# Substitutions in a minibinder against a Bacillota restriction endonuclease

The starting design was a 67-residue helical minibinder directed at a restriction endonuclease from Bacillota, possibly a single domain of the enzyme.

Target: MFVEDIDTSNLPVEWQITALENIAELSAGGDRPYVYSDSQTEVCQVPIYSNGIDKEGLYGYTDKAKIFDESVTVSARGTVGYVFLREEPYVPIVRLISVMPNTDYVTAKFLYFALAAIDLHSTGTSQQQITVPDFKKRQIIVPNKTSMLCFTERIEPLFQTIRQNKNEINSLIALQANYLALLSC

Starting design: SNEKVKRMYEEIKRELERAKEKYESSGNKDRDAKGEYILVYFVYEAMKRLMETDDEKNKLKEELKLQ

The two are predicted to dock like this:
Amino acid sequence: MFVEDIDTSNLPVEWQITALENIAELSAGGDRPYVYSDSQTEVCQVPIYSNGIDKEGLYGYTDKAKIFDESVTVSARGTVGYVFLREEPYVPIVRLISVMPNTDYVTAKFLYFALAAIDLHSTGTSQQQITVPDFKKRQIIVPNKTSMLCFTERIEPLFQTIRQNKNEINSLIALQANYLALLSC
Amino acid sequence: SNEKVKRMYEEIKRELERAKEKYESSGNKDRDAKGEYILVYFVYEAMKRLMETDDEKNKLKEELKLQ
């Protein structure tokens, strides 16, 4: 849905083109929280995300969230331009970009797919990092509210299946790690 | 579930082709047809991600010999 990906001629009359910053809040993650655990504990239930791809950037767990509402993260360093939907409260670290929708205009799931489309089309660039000042100015096509809500409702069942597959992948990875540990004993 | 995922993917591909043809047959002038084409494209992109995660799941099952 960004103007780089789509011919903007003859768009529906009620649709708009605007800067990402006008329909979402962007921030960059800071330092790792002092309260920290490698795994979920009674105290540390809130995921910490960094710029990695493995486990969608899961770094560990902490006690207090910084981002509470549904949002999208974009990797900004190392493995640049990877996009993940965050449906639960979390803490972003190491300049991981959080994109928080203004729900008067867009849903997080719409932003997820719009941002992921950039990732699919950004191959071959010399980009070393993504920064909030540059990223927030990108022009995005925003459907009217009715179309936005219809799209979101249509993709929800598909996204539930994607989520279930990711959970299953995580379980298989854990099983594989246990198997390899047994071989090392 | 692999058969279900593949069926859903093929269905959205056909819908995308129909939406594209509808817009193009208007000489690229029907604004509502363009909106439909764009939104179906986004659903198609969602299906591509579903196919990717389904493929990754199945590859891990094969590596662990889970049937």

All structures and binding outcomes were computed, and none was measured experimentally.

The binder's second helix formed most of the interface. At one end, its Arg31 and Lys34 hydrogen bonded to the target's N-terminal loop. In the middle, its Phe42, Val43, Ala46 and Leu50 covered a hydrophobic surface including target Phe110, Phe113, Phe151 and Ile162. Farther along, its Leu60 and Leu64 followed the target's C-terminal helix. Binder Glu15, on the first helix, formed a salt bridge with target Arg154.

Each design was made from, and compared with, the best one so far, termed the reference.

## p.Glu15Gln and p.Arg31Thr

Computed binding went down with p.Glu15Gln and p.Arg31Thr. The neutral Gln15 reduced the salt bridge with target Arg154 to a hydrogen bond. The shorter Thr31 still touched target Asn10 and Leu11 but lost arginine's hydrogen bond to the Leu11 backbone. Either loss could have mattered, and the pose also shifted. The starting design remained the reference.

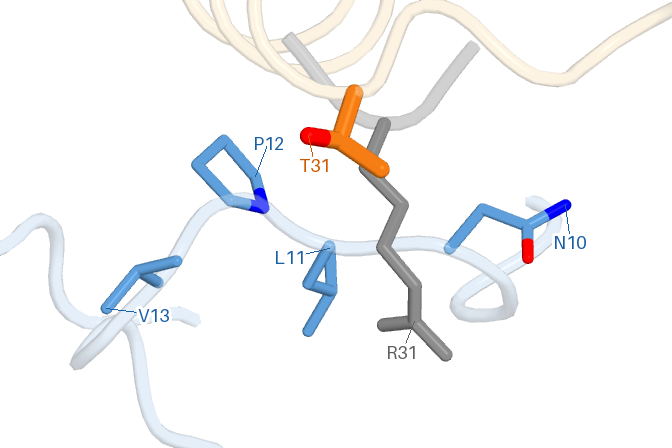
Binder p.Arg31Thr near target Asn10 and Leu11, with the old side chain gray, the new one orange and target residues blue. Here and below, any dashes link polar atoms that lie close in one sampled model; the text counts only contacts that most of the models share.

## p.Glu15Met and p.Arg49Lys

The design carrying p.Glu15Met and p.Arg49Lys was expected to be a weaker binder. Met15, unable to pair with target Arg154, found no lasting contact. Arg49 had rested against target Phe113 and Ala116, whereas Lys49 only hydrogen bonded to the Ala116 backbone. The pose moved, and neither substitution was kept. Both replacements of Glu15 thus accompanied a decline, suggesting a role for its charge.

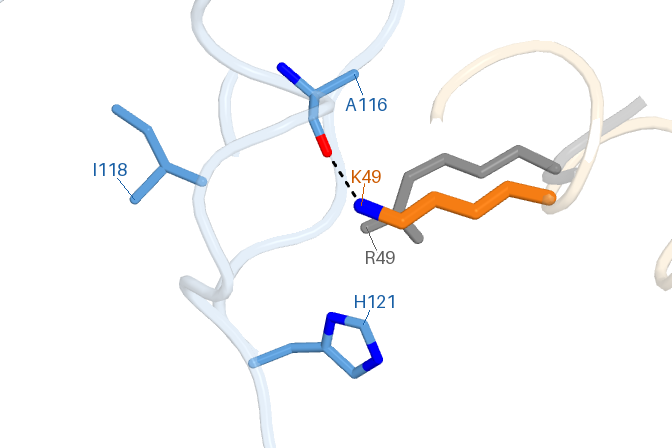
Binder p.Arg49Lys beside target Ala116, with the old binder overlaid on the new pose.

## p.Phe42Tyr and p.Leu64Met

Together, p.Phe42Tyr and p.Leu64Met were predicted to be tolerated, without gain. Tyr42 retained target Phe110 and Ala114 but exchanged Met1 and Phe151 for Ile6 and Phe113. Met64 gave up leucine's contacts with target Leu172 and Gln176. In the shifted pose the Glu15 salt bridge also disappeared, possibly offset by new first-helix contacts with target Thr161 and Asn165. The reference was unchanged.

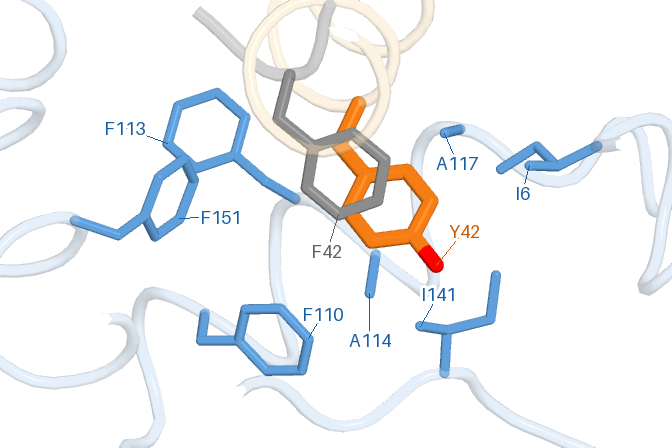
Binder p.Phe42Tyr among target Ile6, Phe110, Phe113 and Ala114.

## p.Val43Ile and p.Arg49Met

The pair p.Val43Ile and p.Arg49Met was predicted to strengthen binding. Both positions kept their target partners, Phe151 and Arg154 for Ile43, and Phe113 and Ala116 for Met49, while binder Leu50 gained target Leu158. Isoleucine's extra carbon may have filled space better, and methionine offered a long chain without a charge beside nonpolar residues. Their contributions could not be separated. This design became the reference.

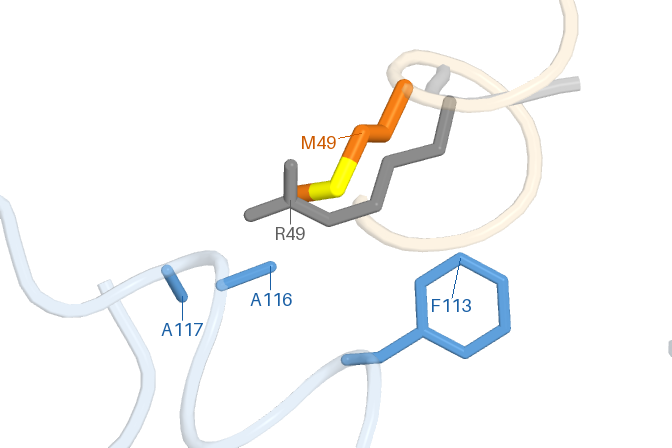
Binder p.Arg49Met near target Phe113 and Ala116, with the old binder overlaid on the new pose.

## p.Met8Tyr and p.Lys34Trp

Introducing p.Met8Tyr and p.Lys34Trp was expected to hurt. Position 8, on the first helix, moved from target Pro157 to Leu158. Trp34 kept a hydrogen bond to the backbone of target Asp7 and touched Asn10, but lost lysine's salt bridge with Asp7 and its bond to the Ser9 backbone. This acidic, polar loop probably suited a flexible cation better. Both were discarded.

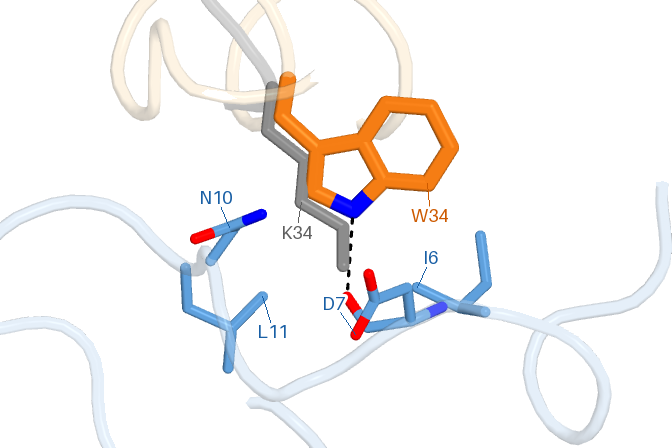
Binder p.Lys34Trp near target Asp7 and Asn10, with the old binder overlaid on the new pose.

## p.Ile38Leu and p.Asn58Gln

Computed binding held steady with p.Ile38Leu and p.Asn58Gln. Like isoleucine, Leu38 lay against target Ile6 and Trp15, and Gln58 preserved the hydrogen bond to target Asn165. Both second-helix positions appeared to accept a chemically similar side chain. The reference was retained.

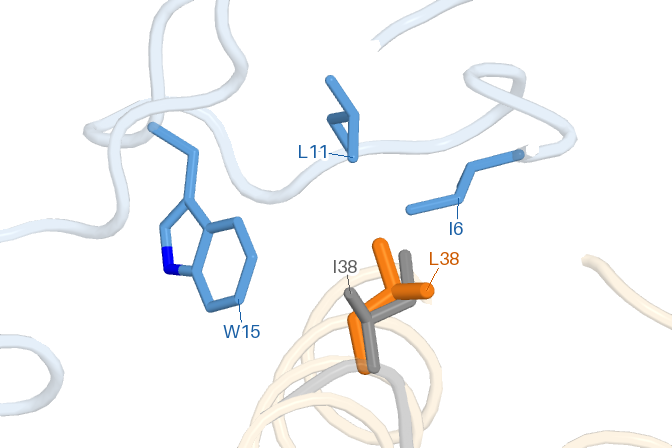
Binder p.Ile38Leu against target Ile6 and Trp15.

## p.Ser1Gln and p.Phe42Tyr

Combining p.Ser1Gln with p.Phe42Tyr was predicted to weaken binding, and the design was dropped. Ser1 had only grazed target Thr161 and Asn165, and Gln1 had no stable partner. In this reference, Phe42 sat among target Phe2, Phe110, Ile141, Pro143 and Phe151; Tyr42 exchanged Ile141 for Ile6. A hydroxyl may have been costly in these nonpolar surroundings, although its earlier tolerance suggested that any cost depended on pose or accompanying substitutions.

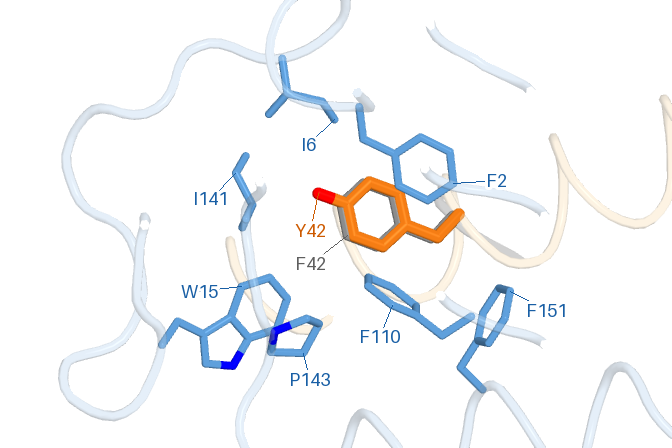
Binder p.Phe42Tyr among target Phe2, Ile6, Phe110, Ile141 and Phe151.

## p.Met8Leu and p.Lys61Tyr

The substitutions p.Met8Leu and p.Lys61Tyr were predicted to be damaging. Leu8 touched target Leu158 instead of Pro157. Tyr61 maintained contact with target Ile169 and Leu172 but lost lysine's salt bridge with Glu168 and hydrogen bond to Asn165. The ring apparently replaced only the nonpolar role of lysine, though Met8 had now been replaced in both this decline and an earlier one. Neither was adopted.

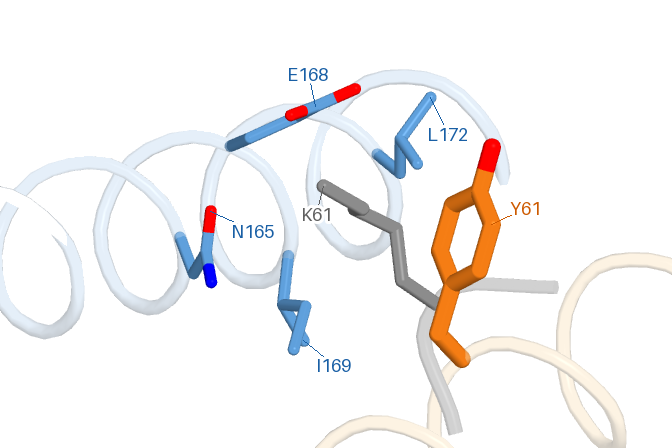
Binder p.Lys61Tyr near target Asn165, Glu168, Ile169 and Leu172.

## p.Ile43Val and p.Lys57Arg

With p.Ile43Val and p.Lys57Arg, computed binding fell, so the reference stood. Val43 still met target Phe151 and Arg154, and Arg57 added target Lys166 to the existing Ile169 contact. Lost contacts therefore did not explain the result. Reduced bulk at position 43, or arginine's approach to a like charge, may have contributed.

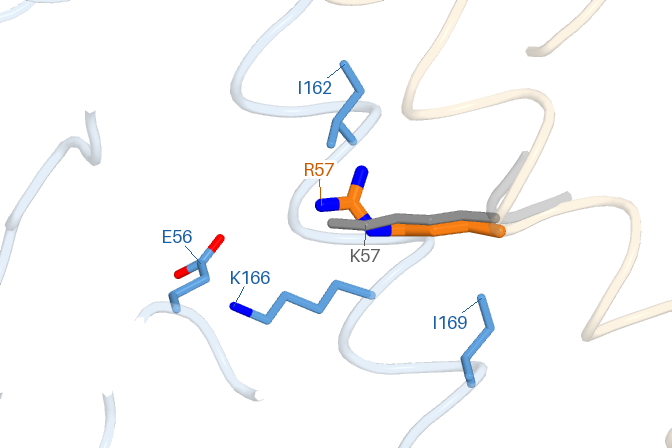
Binder p.Lys57Arg near target Lys166 and Ile169.

## p.Ile12Gln and p.Leu60Ile

The predicted effect of p.Ile12Gln and p.Leu60Ile was neutral. Ile12 and Leu60 had only brushed the target, whereas Gln12 hydrogen bonded to its Arg154 and Ile60 settled against its Ile169. Other contacts formed too, but binder Leu39 lost target Phe151. A longer set of contacts did not translate into an advantage, and the pair was not kept.

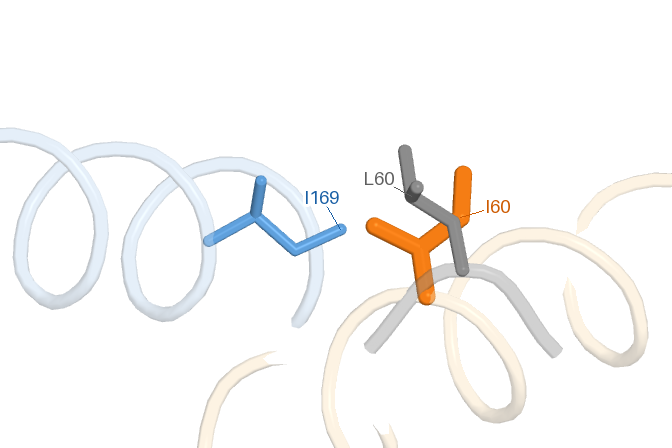
Binder p.Leu60Ile beside target Ile169.

## p.Arg31Lys and p.Leu50Phe

Both p.Arg31Lys and p.Leu50Phe, introduced together, were predicted to be tolerated, leaving the reference in place. Lys31 stayed against target Asn10 without the hydrogen bond to the Leu11 backbone, suggesting that this bond was dispensable. Phe50 kept target Leu158 and Ile162 and traded Phe113 and Phe159 for Thr161. The ring presumably preserved enough hydrophobic coverage.

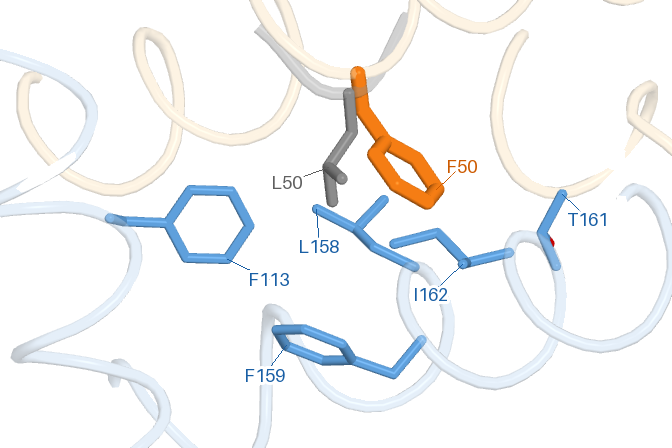
Binder p.Leu50Phe near target Leu158, Thr161 and Ile162.

## p.Leu39Ile and p.Leu50Asn

A weaker binder was expected from p.Leu39Ile and p.Leu50Asn. Ile39 retained target Trp15, Ser147 and Phe151, exchanging Cys150 for Pro143. Asn50 lost leucine's contacts with target Phe113, Leu158 and Phe159 and touched only Thr161 and Ile162. Given the tolerance of phenylalanine, a polar amide on this hydrophobic patch was the likelier cause. The design was set aside.

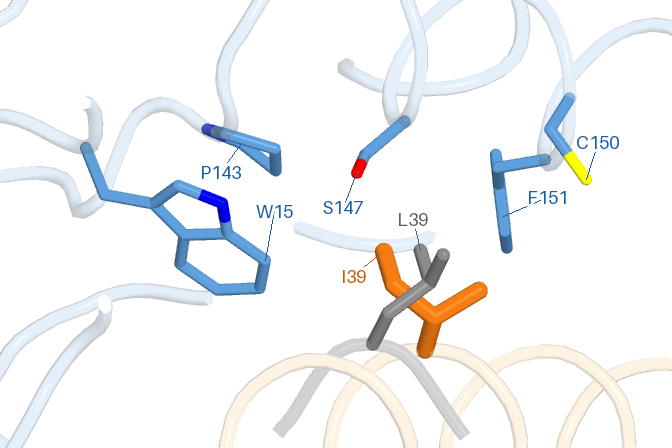
Binder p.Leu39Ile among target Trp15, Pro143, Ser147 and Phe151.

## p.Ser1Asp and p.Ile43Trp

The combination of p.Ser1Asp and p.Ile43Trp was predicted to be advantageous. Asp1 lost serine's faint contacts with target Thr161 and Asn165. Trp43 kept target Phe151 and Arg154, reached Cys150 and Ile155, and hydrogen bonded to the Phe151 backbone, as an indole's broad face and NH group allow. Binder Ile38, Tyr41 and Glu45 also gained target Ile141, Phe2 and Phe113, respectively. Neither substitution was isolated, and both passed into the new reference.

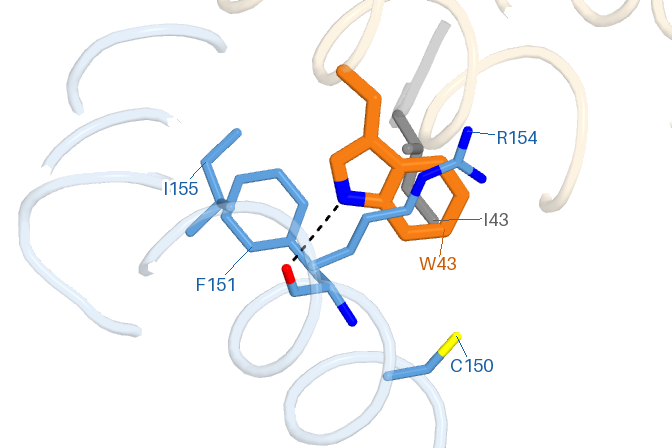
Binder p.Ile43Trp against target Cys150, Phe151, Arg154 and Ile155.

## p.Trp43Ile and p.Asp54Ala

Computed binding was essentially unchanged by p.Trp43Ile and p.Asp54Ala. Ile43 fell back to target Phe151 and Arg154, without the backbone hydrogen bond, and position 54 remained only marginally in touch with target Asn165. Binder Leu39 gained target Phe110, and binder Lys57 paired with target Glu168, perhaps compensating. Tryptophan thus appeared replaceable, although the reference kept it.

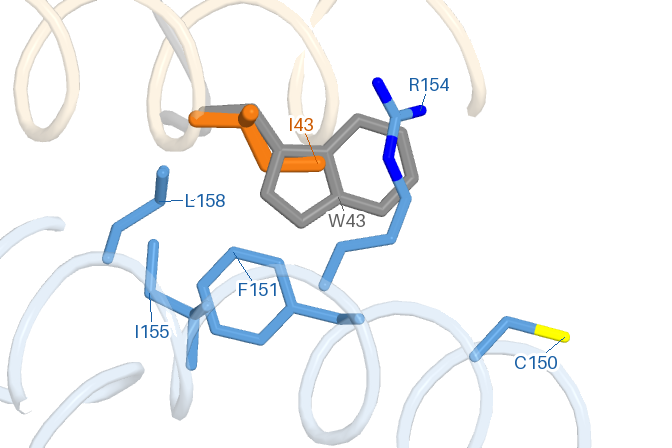
Binder p.Trp43Ile near target Phe151 and Arg154.

## p.Glu11Asp and p.Glu45Lys

The design with p.Glu11Asp and p.Glu45Lys was expected to be a much weaker binder and was rejected. Position 11 had no persistent target contact before or after. The charge reversal moved position 45 from target Phe113 to Ala117, and binder Ile38, Tyr41 and Trp43 lost target Ile141, Phe2 and Cys150. Lys45 may have disturbed the seating of the second helix, or aspartate, a poor helix former, may have destabilized the first. The contacts alone did not explain so large a decline.

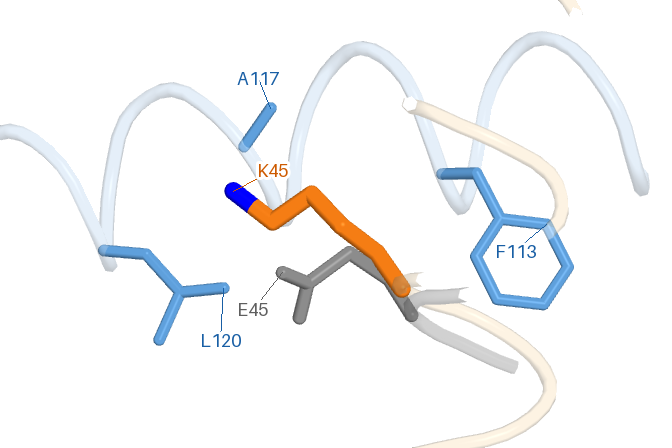
Binder p.Glu45Lys near target Phe113 and Ala117.

## p.Lys34Tyr and p.Met47Phe

Adding p.Lys34Tyr and p.Met47Phe was predicted to weaken binding, and neither was retained. Like tryptophan before it, Tyr34 kept the hydrogen bond to the target Asp7 backbone but lost the salt bridge and the Ser9 bond. Phe47 pressed on target Leu158, which methionine had merely skimmed, while nearby binder Trp43 lost target Cys150 and its backbone hydrogen bond. Loss of the lysine charge, crowding by Phe47, or both could have been responsible.

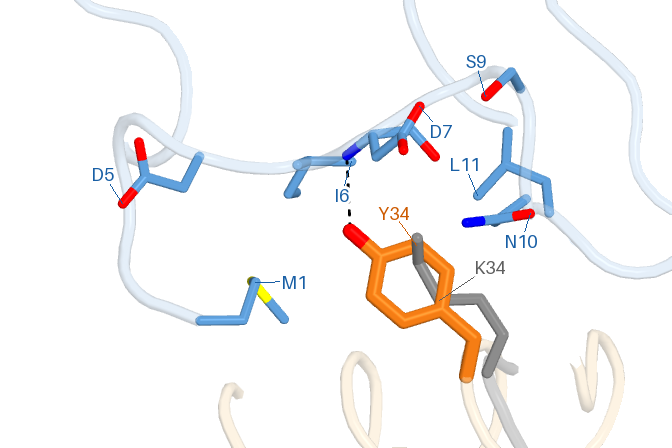
Binder p.Lys34Tyr beside target Asp7, Ser9, Asn10 and Leu11.

## p.Trp43Ile and p.Glu63Arg

The pairing of p.Trp43Ile and p.Glu63Arg was expected neither to help nor to hurt, and the reference stayed. Ile43 again touched only target Phe151 and Arg154, and binder Leu39 again gained target Phe110. Arg63 lost glutamate's hydrogen bond to target Gln176 and scarcely reached it. This second neutral reversion argued against crediting the earlier gain to Trp43 alone.

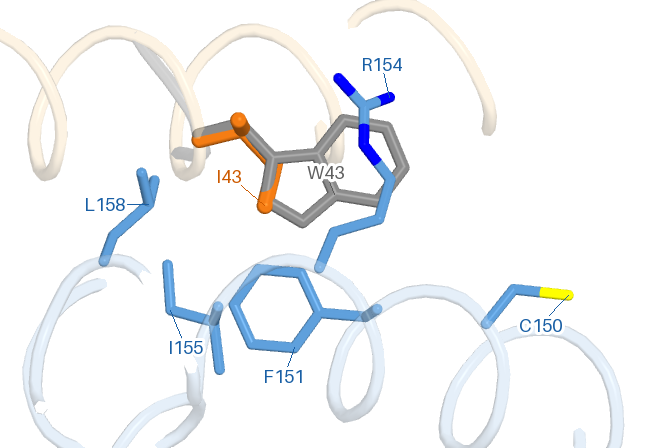
Binder p.Trp43Ile near target Cys150, Phe151, Arg154 and Ile155.

## Final design and interface preferences

The best design carried p.Ser1Asp, p.Val43Trp and p.Arg49Met. It was expected to be a much stronger binder than the starting design, and its interface was modelled with confidence.

Final design: DNEKVKRMYEEIKRELERAKEKYESSGNKDRDAKGEYILVYFWYEAMKMLMETDDEKNKLKEELKLQ

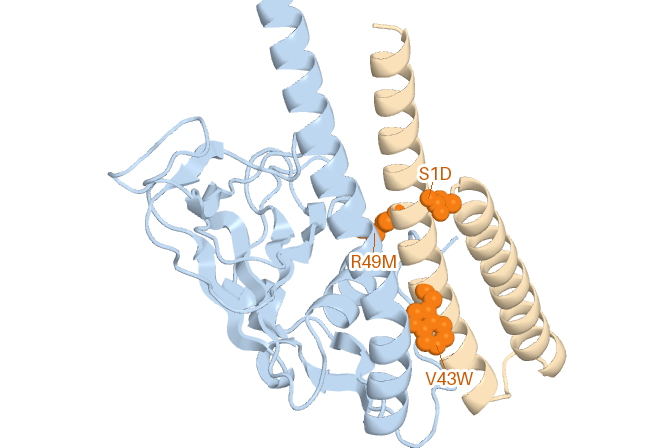
The final complex, with the target pale blue, the binder pale orange and side chains differing from the start as orange spheres.

The predictions favored a hydrophobic center on the binder's second helix: phenylalanine at 42 near target Phe110 and Phe151, isoleucine or tryptophan at 43 against target Phe151 and Arg154, methionine at 49 on target Phe113, and leucine or phenylalanine at 50 on target Leu158 and Ile162. Isoleucine or leucine at 38 suited target Trp15.

Around this center, they favored complementary charges, with binder Lys34 facing target Asp7, binder Lys61 facing target Glu168 and, less certainly, binder Glu15 facing target Arg154. The hydrogen bonds of binder Arg31 and Glu63 appeared less important.

Because substitutions came in pairs, individual preferences remained inferences. The predictions disfavored designs with aromatic residues at binder positions 34 or 61, replacement of Met8, asparagine at 50 and, most strongly, Asp11 combined with Lys45.